# Nanobody substitutions against an Icd-like protein

The target was the host cell division inhibitor Icd-like protein from Erwiniaceae.

Target sequence: MKMTQCKKHSLYVWRFGTTRIDDERETIKPQTVIAHTEHEARSSLDDYICYFAGKRPASPAEISTYQ

Starting nanobody, numbered sequentially: QVQLVESGGGLVQPGGSLRLSCVASGFTDEVLATNWFRQAPGKEREFVAGVNYYSGTTYYADSVKGRFTVSRDDAKNTVYLQMNSLKPEDTGVYYCKRNEEGNLEALWGQGTQVTVSS

Computed backbone of the complex, before any changes:
């Protein structure tokens, strides 16, 4: 059975500008996370304050390695 | 414009407790984090405790872990810092810092003085 199109379209690469939660200086650095939802993505960067910067659909290679 | 006001500071004996409040007022937006920092005279400002609003996870500096607790009341746009078992080294001005989506410049309160002395 082939993977459904819904699963392919539901996985994204999330882009954030991030700073560590304990960083007084507010040094902003880019990070990306592969996740189904923004909540999941932000939760995986728990130690960071995340400013949303965009998302794109995950590639087939990225989907195959997602866990 | 959002404004942050800290309150609850004061003079307390070693071993005592204080509860600090950080109230956000005005037109608030999606909050990402609220954190407490402190600064003792002649020292750099240091992280104390905070909360990530997406995960709900709280964080503590090693020097306060087990003694301080961060909590929040979202209906009141307030974050609390419960400080127990206070020590003289906890003396300083305590500031809250709030990060909001879409605003790369963090918001800071004016600070509230905490003095732990016999």
């Amino acid at each position: 059975m082939k993977m459904t199109q819904c699963k392919k379209h539901s996985l994204y690469v999330w882009r954030f500008g991030t700073t560590r939660i304990d960083d007084e200086r507010e040094t902003i650095k880019p990070q990306t996370v592969i996740a189904h939802t923004e909540h999941e993505a932000r939760s995986s960067l728990d130690d960071y304050i995340c400013y949303f910067a965009g998302k794109r659909p995950a590639s087939p290679a990225e989907i195959s390695t997602y866990q | 414009q959002v404004q942050l006001v800290e309150s609850g500071g004061g003079l307390v004996q070693p071993g005592g407790s204080l509860r600090l409040s950080c109230v956000a007022s005005g037109f608030t937006d999606e909050v990402l984090a609220t954190n407490w920092f402190r600064q003792a005279p002649g020292k750099e400002r240091e992280f104390v405790a905070g909360v990530n609003y997406y995960s709900g996870t709280t964080y503590y500096a090693d020097s306060v872990k087990g003694r301080f607790t961060v909590s929040r009341d979202d209906a009141k746009n307030t974050v609390y810092l419960q400080m127990n078992s206070l020590k003289p080294e906890d003396t300083g001005v305590y500031y809250c810092k709030r990060n909001e989506e879409g605003n790369l410049e963090a918001l800071w309160g004016q600070g509230t003085q905490v003095t732990v002395s016999s």

All structures and binding effects described here were computed, not measured.

## 1. N52Y+N103I

Binder N52 hydrogen-bonded to the backbone of target D46 and Y48, while N103 grazed target Y51. The predicted call on N52Y+N103I: far worse than the reference (the best design so far, here the starting nanobody). Both new residues made only glancing contacts, suggesting that tyrosine could not replace asparagine's backbone bonds.

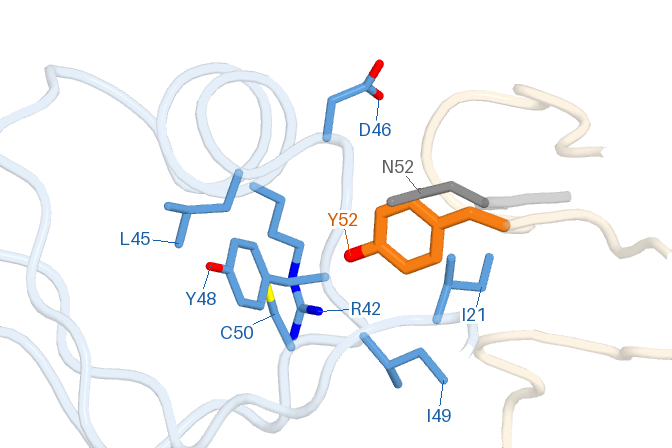
N52Y near target R42, D46 and Y48, with the old side chain gray, the new one orange and target residues blue. Only one of the repeated predictions is pictured each time, with dashes for its possible hydrogen bonds; the text counts only contacts that most of the models share.

## 2. V51N+A106K

Binder V51 brushed target I21, and A106 rested on target E26. With these substitutions, predicted affinity fell. K106 still met E26, but binder R45 lost its salt bridge to target E24, and K97 its bond to the target D23 backbone. The extra lysine may have disturbed existing pairings with this acidic loop.

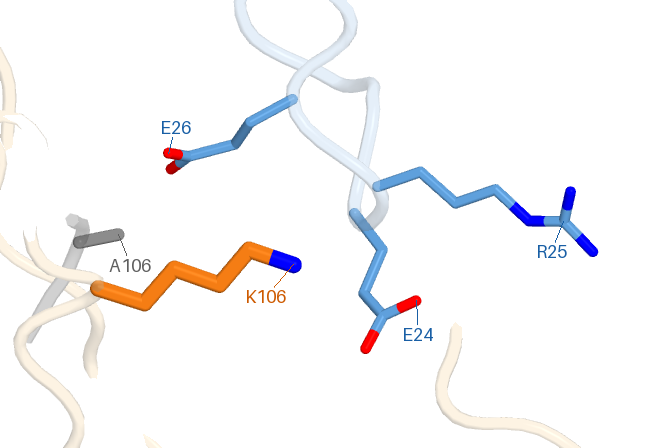
A106K beside target E24, R25 and E26.

## 3. Y54L+K97L

Binder Y54 lay against target R42; K97 paired with target E26 and bonded to the D23 backbone. Predictions put Y54L+K97L far behind the reference. No reliable binding pose emerged, perhaps because leucine offered the acidic loop neither charge nor a side-chain hydrogen bond.

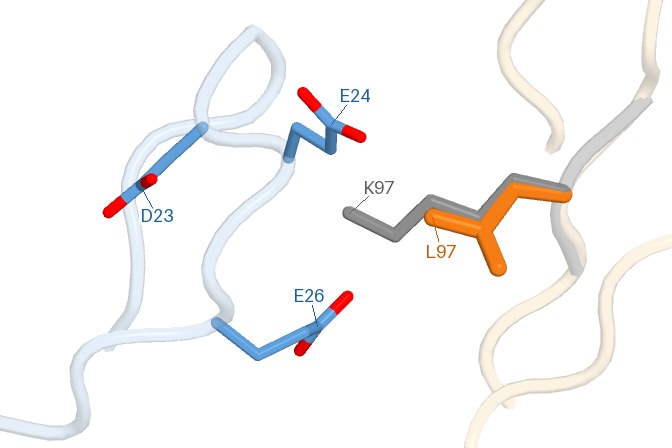
K97L overlaid on the reference pose, near target D23, E24 and E26.

## 4. A33L+T57R

Binder A33 nestled against target I21 and I49, and T57 hydrogen-bonded to target D46. The variant's computed affinity trailed the reference's by a wide margin. Its placement was uncertain; leucine may have been too large for the alanine's space.

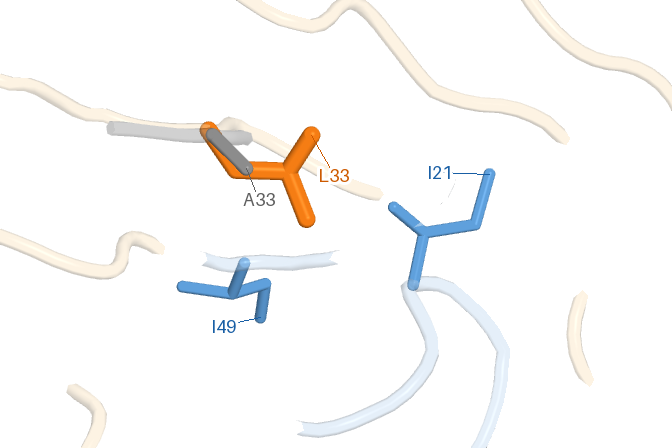
A33L beside target I21 and I49.

## 5. T57I+Y59W

Binder T57 and Y59 hydrogen-bonded to target D46, with Y59 also covering target I21 and D47. T57I+Y59W left predicted binding about equal and was not kept. Both new residues leaned on D46, and W59 retained tyrosine's packing and backbone bond. The other bonds to D46, including binder S55's, disappeared, so packing may have compensated.

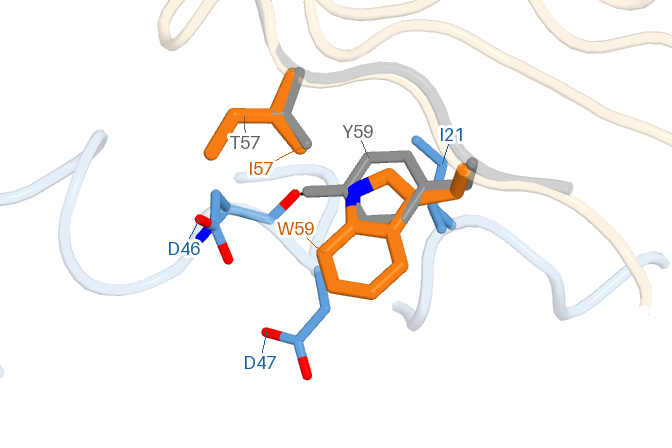
T57I+Y59W beside target I21, D46 and D47.

## 6. N52R+Y54V+K97L

Binder N52 held the target backbone at D46 and Y48, Y54 touched target R42, and K97 engaged target D23 and E26. This combination was expected to be a far poorer binder. It had no dependable pose, plausibly because two polar anchors were replaced together.

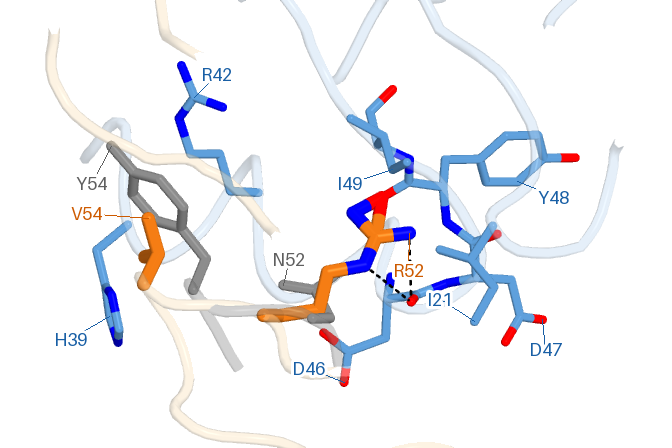
N52R+Y54V near target R42, D46 and Y48.

## 7. S55I+N99A+E101D

Binder S55 bonded to target D46, N99 to target E26 and Y51, and E101 to target R42 and the F52 backbone. The computed call: far worse. The complex could not be modelled confidently. Alanine lacked the bonding amide, and the shorter aspartate may have struggled to reach R42.

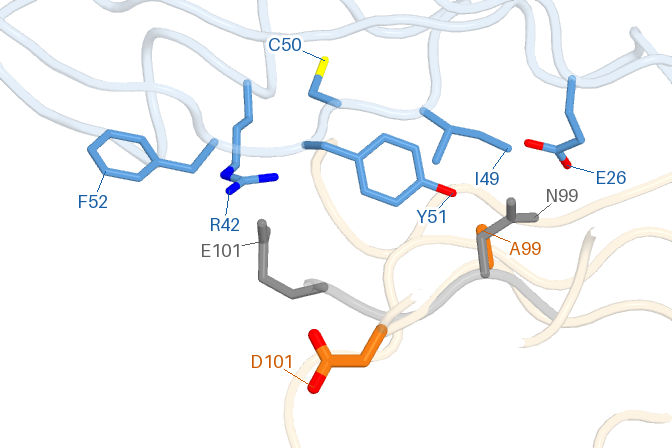
N99A+E101D overlaid on the reference pose, near target E26, R42, Y51 and F52.

## 8. V51M+Y54K+Y59H

Binder V51 grazed target I21, Y54 met target R42, and Y59 covered target I21, D46 and D47. Through these CDR2 substitutions, predicted affinity rose, and the variant became the reference. The new residues kept similar packing and H59 retained the D46 backbone bond, but binder S55, T57 and position 59 lost bonds to that aspartate's side chain. The contacts did not explain the gain.

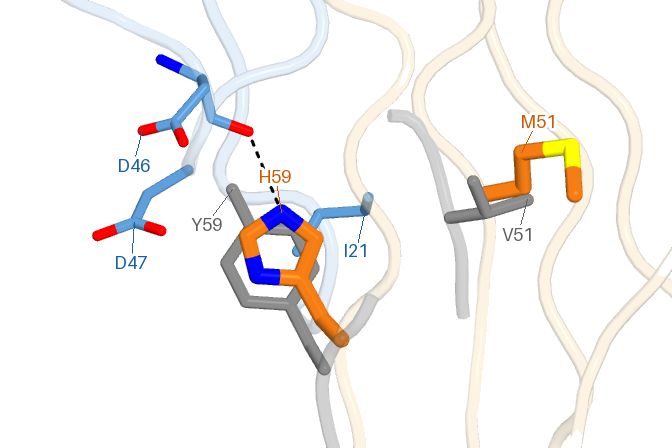
V51M+Y59H near target I21, D46 and D47.

## 9. S55D+N103G

Binder S55 lightly touched target S43 and D46, as N103 did target Y51. The variant was predicted to come out behind the reference. It adopted a different pose, with D55 lacking any steady contact and G103 skimming target R25. Repulsion between D55 and target D46 may have contributed.

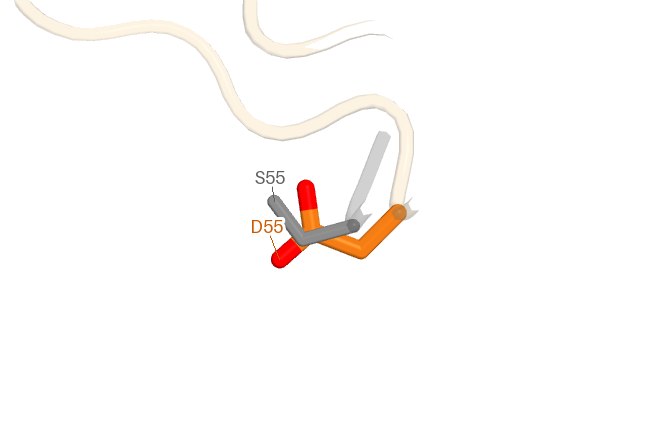
S55D, with the reference binder overlaid on the variant's pose.

## 10. K54Y+E101W

Binder K54 lay against target R42, while E101 formed a salt bridge with it and bonded to the target F52 backbone. Modelled affinity fell far short of the reference's. W101 made neither bond, whereas Y54 still met R42 and binder T57 regained its bond to target D46. Losing the glutamate was the likelier cause.

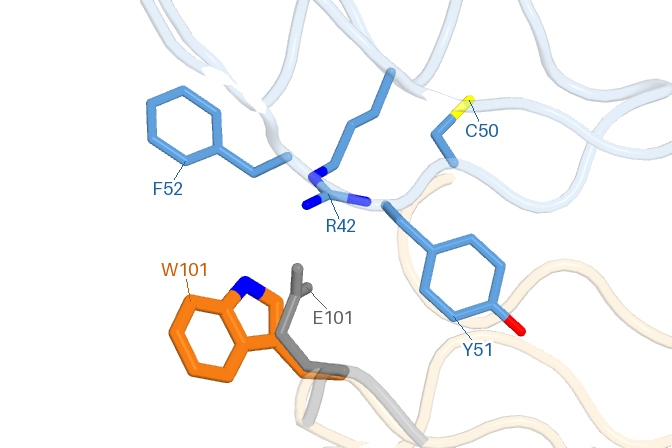
E101W near target R42, Y51 and F52.

## 11. N52F+N99Q

Binder N52 bonded to the backbone of target D46 and Y48, and N99 to target E26 and Y51. N52F+N99Q left a much weaker predicted binder, with no trustworthy pose. Phenylalanine could not supply those backbone bonds, and glutamine may have carried its amide too far.

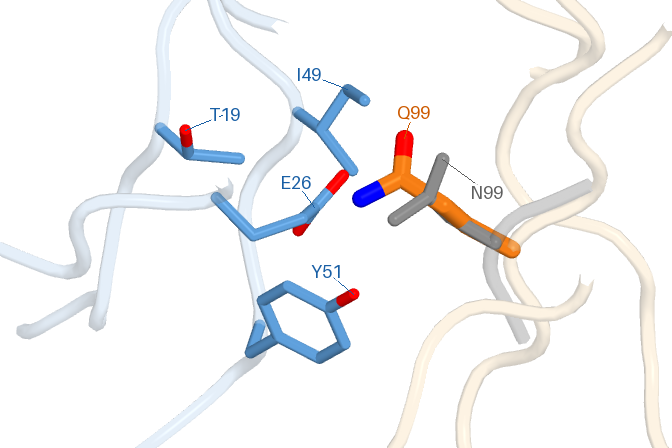
N99Q overlaid on the reference pose, near target E26, I49 and Y51.

## 12. N35I+K97R

Binder N35 touched target I21 and bonded to its backbone; K97 engaged target E26 and the D23 backbone. N35I+K97R was expected to bind better and became the reference. I35 traded the hydrogen bond for contact with both target I21 and I49, while R97 preserved lysine's interactions. Broader hydrophobic packing may have outweighed the contacts that binder A106 and W108 lost with target E26 and E24, though neither substitution was tried alone.

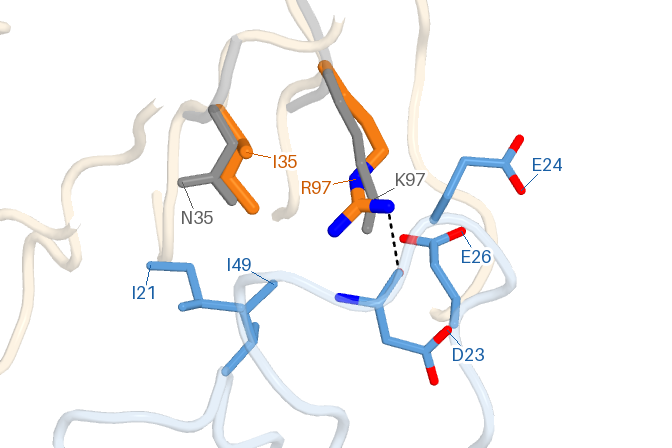
N35I+K97R near target I21, D23, E26 and I49.

## 13. H59F+L104F

Binder H59 hydrogen-bonded to target D47 and the D46 backbone, and L104 rested on target Y51. The predicted call: worse. Both phenylalanines kept the packing, but position 59 lost its bonds and binder I35 lost its packing against target I49. A ring unable to hydrogen-bond probably suited the aspartates less well.

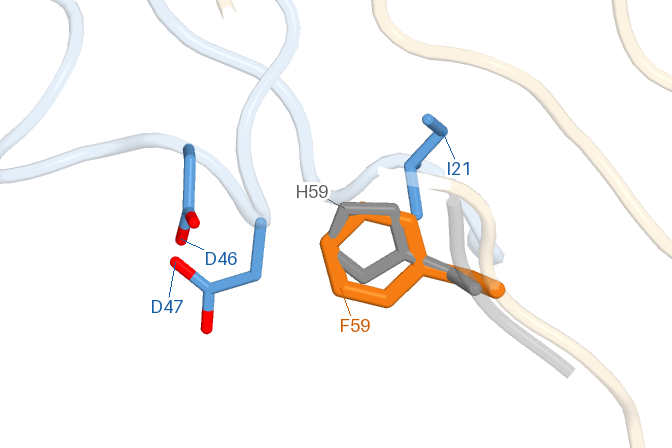
H59F beside target I21, D46 and D47.

## 14. L32F+I35L+R97S

Binder L32 touched target I49 and Y51, I35 spanned target I21 and I49, and R97 held target D23 and E26. With these changes, computed affinity dropped steeply and the pose became uncertain. Serine could not form the salt bridge, and the reshaped hydrophobic residues may have fitted poorly.

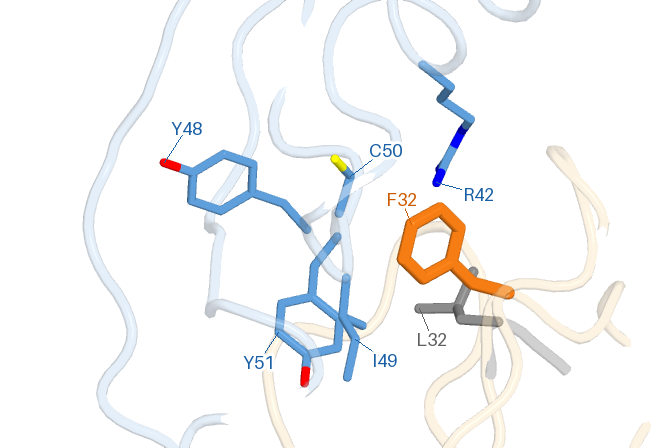
L32F near target I49, C50 and Y51.

## 15. M51W+H59Y

Binder M51 skimmed target I21, and H59 sat against target I21, D46 and D47. Predictions placed the variant far behind the reference. Y59 bonded to both aspartates and W51 hardly met the target, but binder I35 and T57 lost their packing against target I49 and D46. Tryptophan's bulk may have distorted the binding surface indirectly.

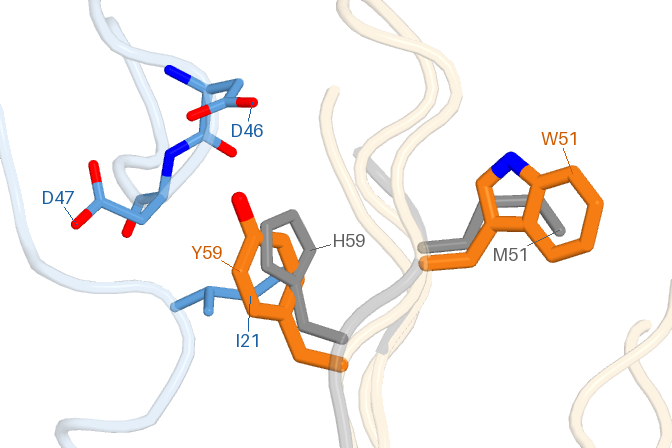
M51W+H59Y near target I21, D46 and D47.

## 16. A33P+T57V+G102A

Binder A33 contacted target I49, T57 contacted target D46, and G102 grazed target Y51. Predicted affinity lagged far behind the reference's, and no convincing pose was found. Adding proline or removing glycine may have restricted the loop backbones.

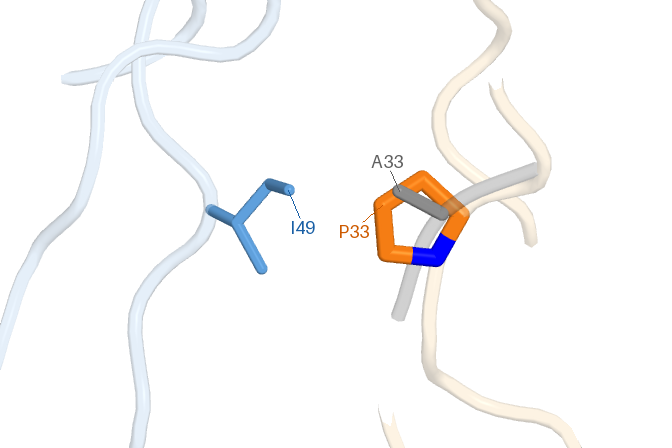
A33P overlaid on the reference pose, beside target I49.

## 17. K54Q+N99E+L104V

Binder K54 lay near the like-charged target R42, N99 bonded to target E26 and Y51, and L104 leaned on that tyrosine. The substitutions left a far weaker predicted binder. In a shifted pose, Q54 still met R42, V104 scarcely reached Y51, and E99 bonded to Y51 but not E26. Repulsion between the two glutamates was a plausible cause.

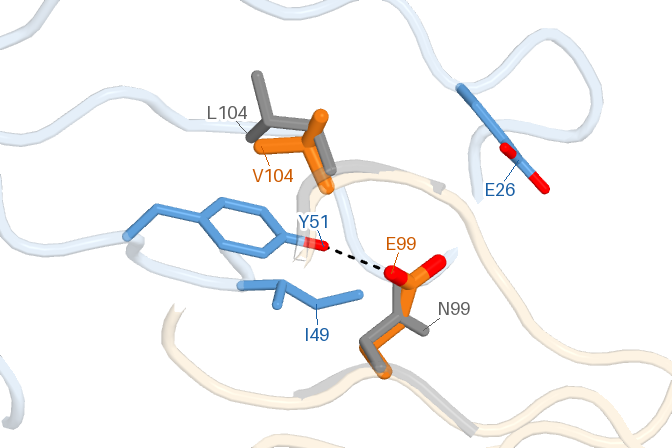
N99E+L104V near target E26, I49 and Y51.

## 18. N52K+K54D+N99T

Binder N52 held the target D46 and Y48 backbone, K54 touched target R42, and N99 bonded to target E26 and Y51. This variant was expected to bind more poorly. K52 kept the backbone bonds and added one to target L45, while D54 met R42 without a salt bridge. T99 lost asparagine's bonds, which may have outweighed any gain.

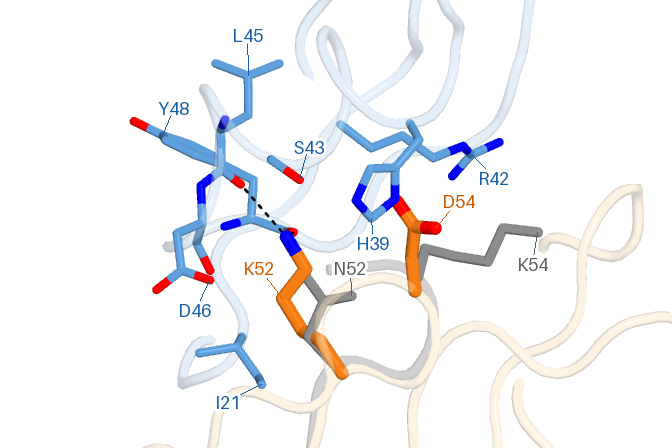
N52K+K54D near target R42, L45, D46 and Y48.

## What the predictions favored

The best design carried V51M+Y54K+Y59H and N35I+K97R, and was predicted to bind far better than the starting nanobody.

Final sequence: QVQLVESGGGLVQPGGSLRLSCVASGFTDEVLATIWFRQAPGKEREFVAGMNYKSGTTHYADSVKGRFTVSRDDAKNTVYLQMNSLKPEDTGVYYCRRNEEGNLEALWGQGTQVTVSS

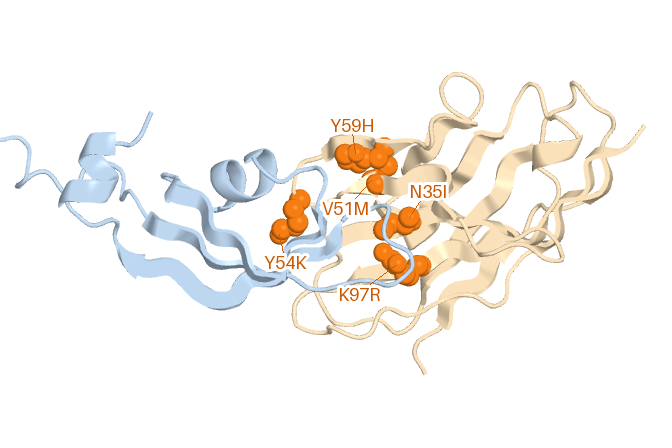
The final complex, with the target pale blue, the binder pale orange and substituted side chains as orange spheres.

Substitutions always came in groups, so individual preferences remained inferences. The predictions favored compact hydrophobic binder residues (L32, A33, I35, L104) over target I21, I49 and Y51. They also favored complementary charges: binder R45 facing target E24, arginine or lysine at 97 facing target E26, and binder E101 facing target R42. Asparagines at binder 52 and 99 supplied well-placed hydrogen bonds, as did a ring such as histidine at 59 beside target D46 and D47.

Binder 54 accepted tyrosine or lysine, and 57 threonine or isoleucine. The predictions argued against removing the charge at 97 or 101, aromatics at 52, replacing N99, leucine or proline at 33, tryptophan at 51, and new acidic residues beside target E26 or D46.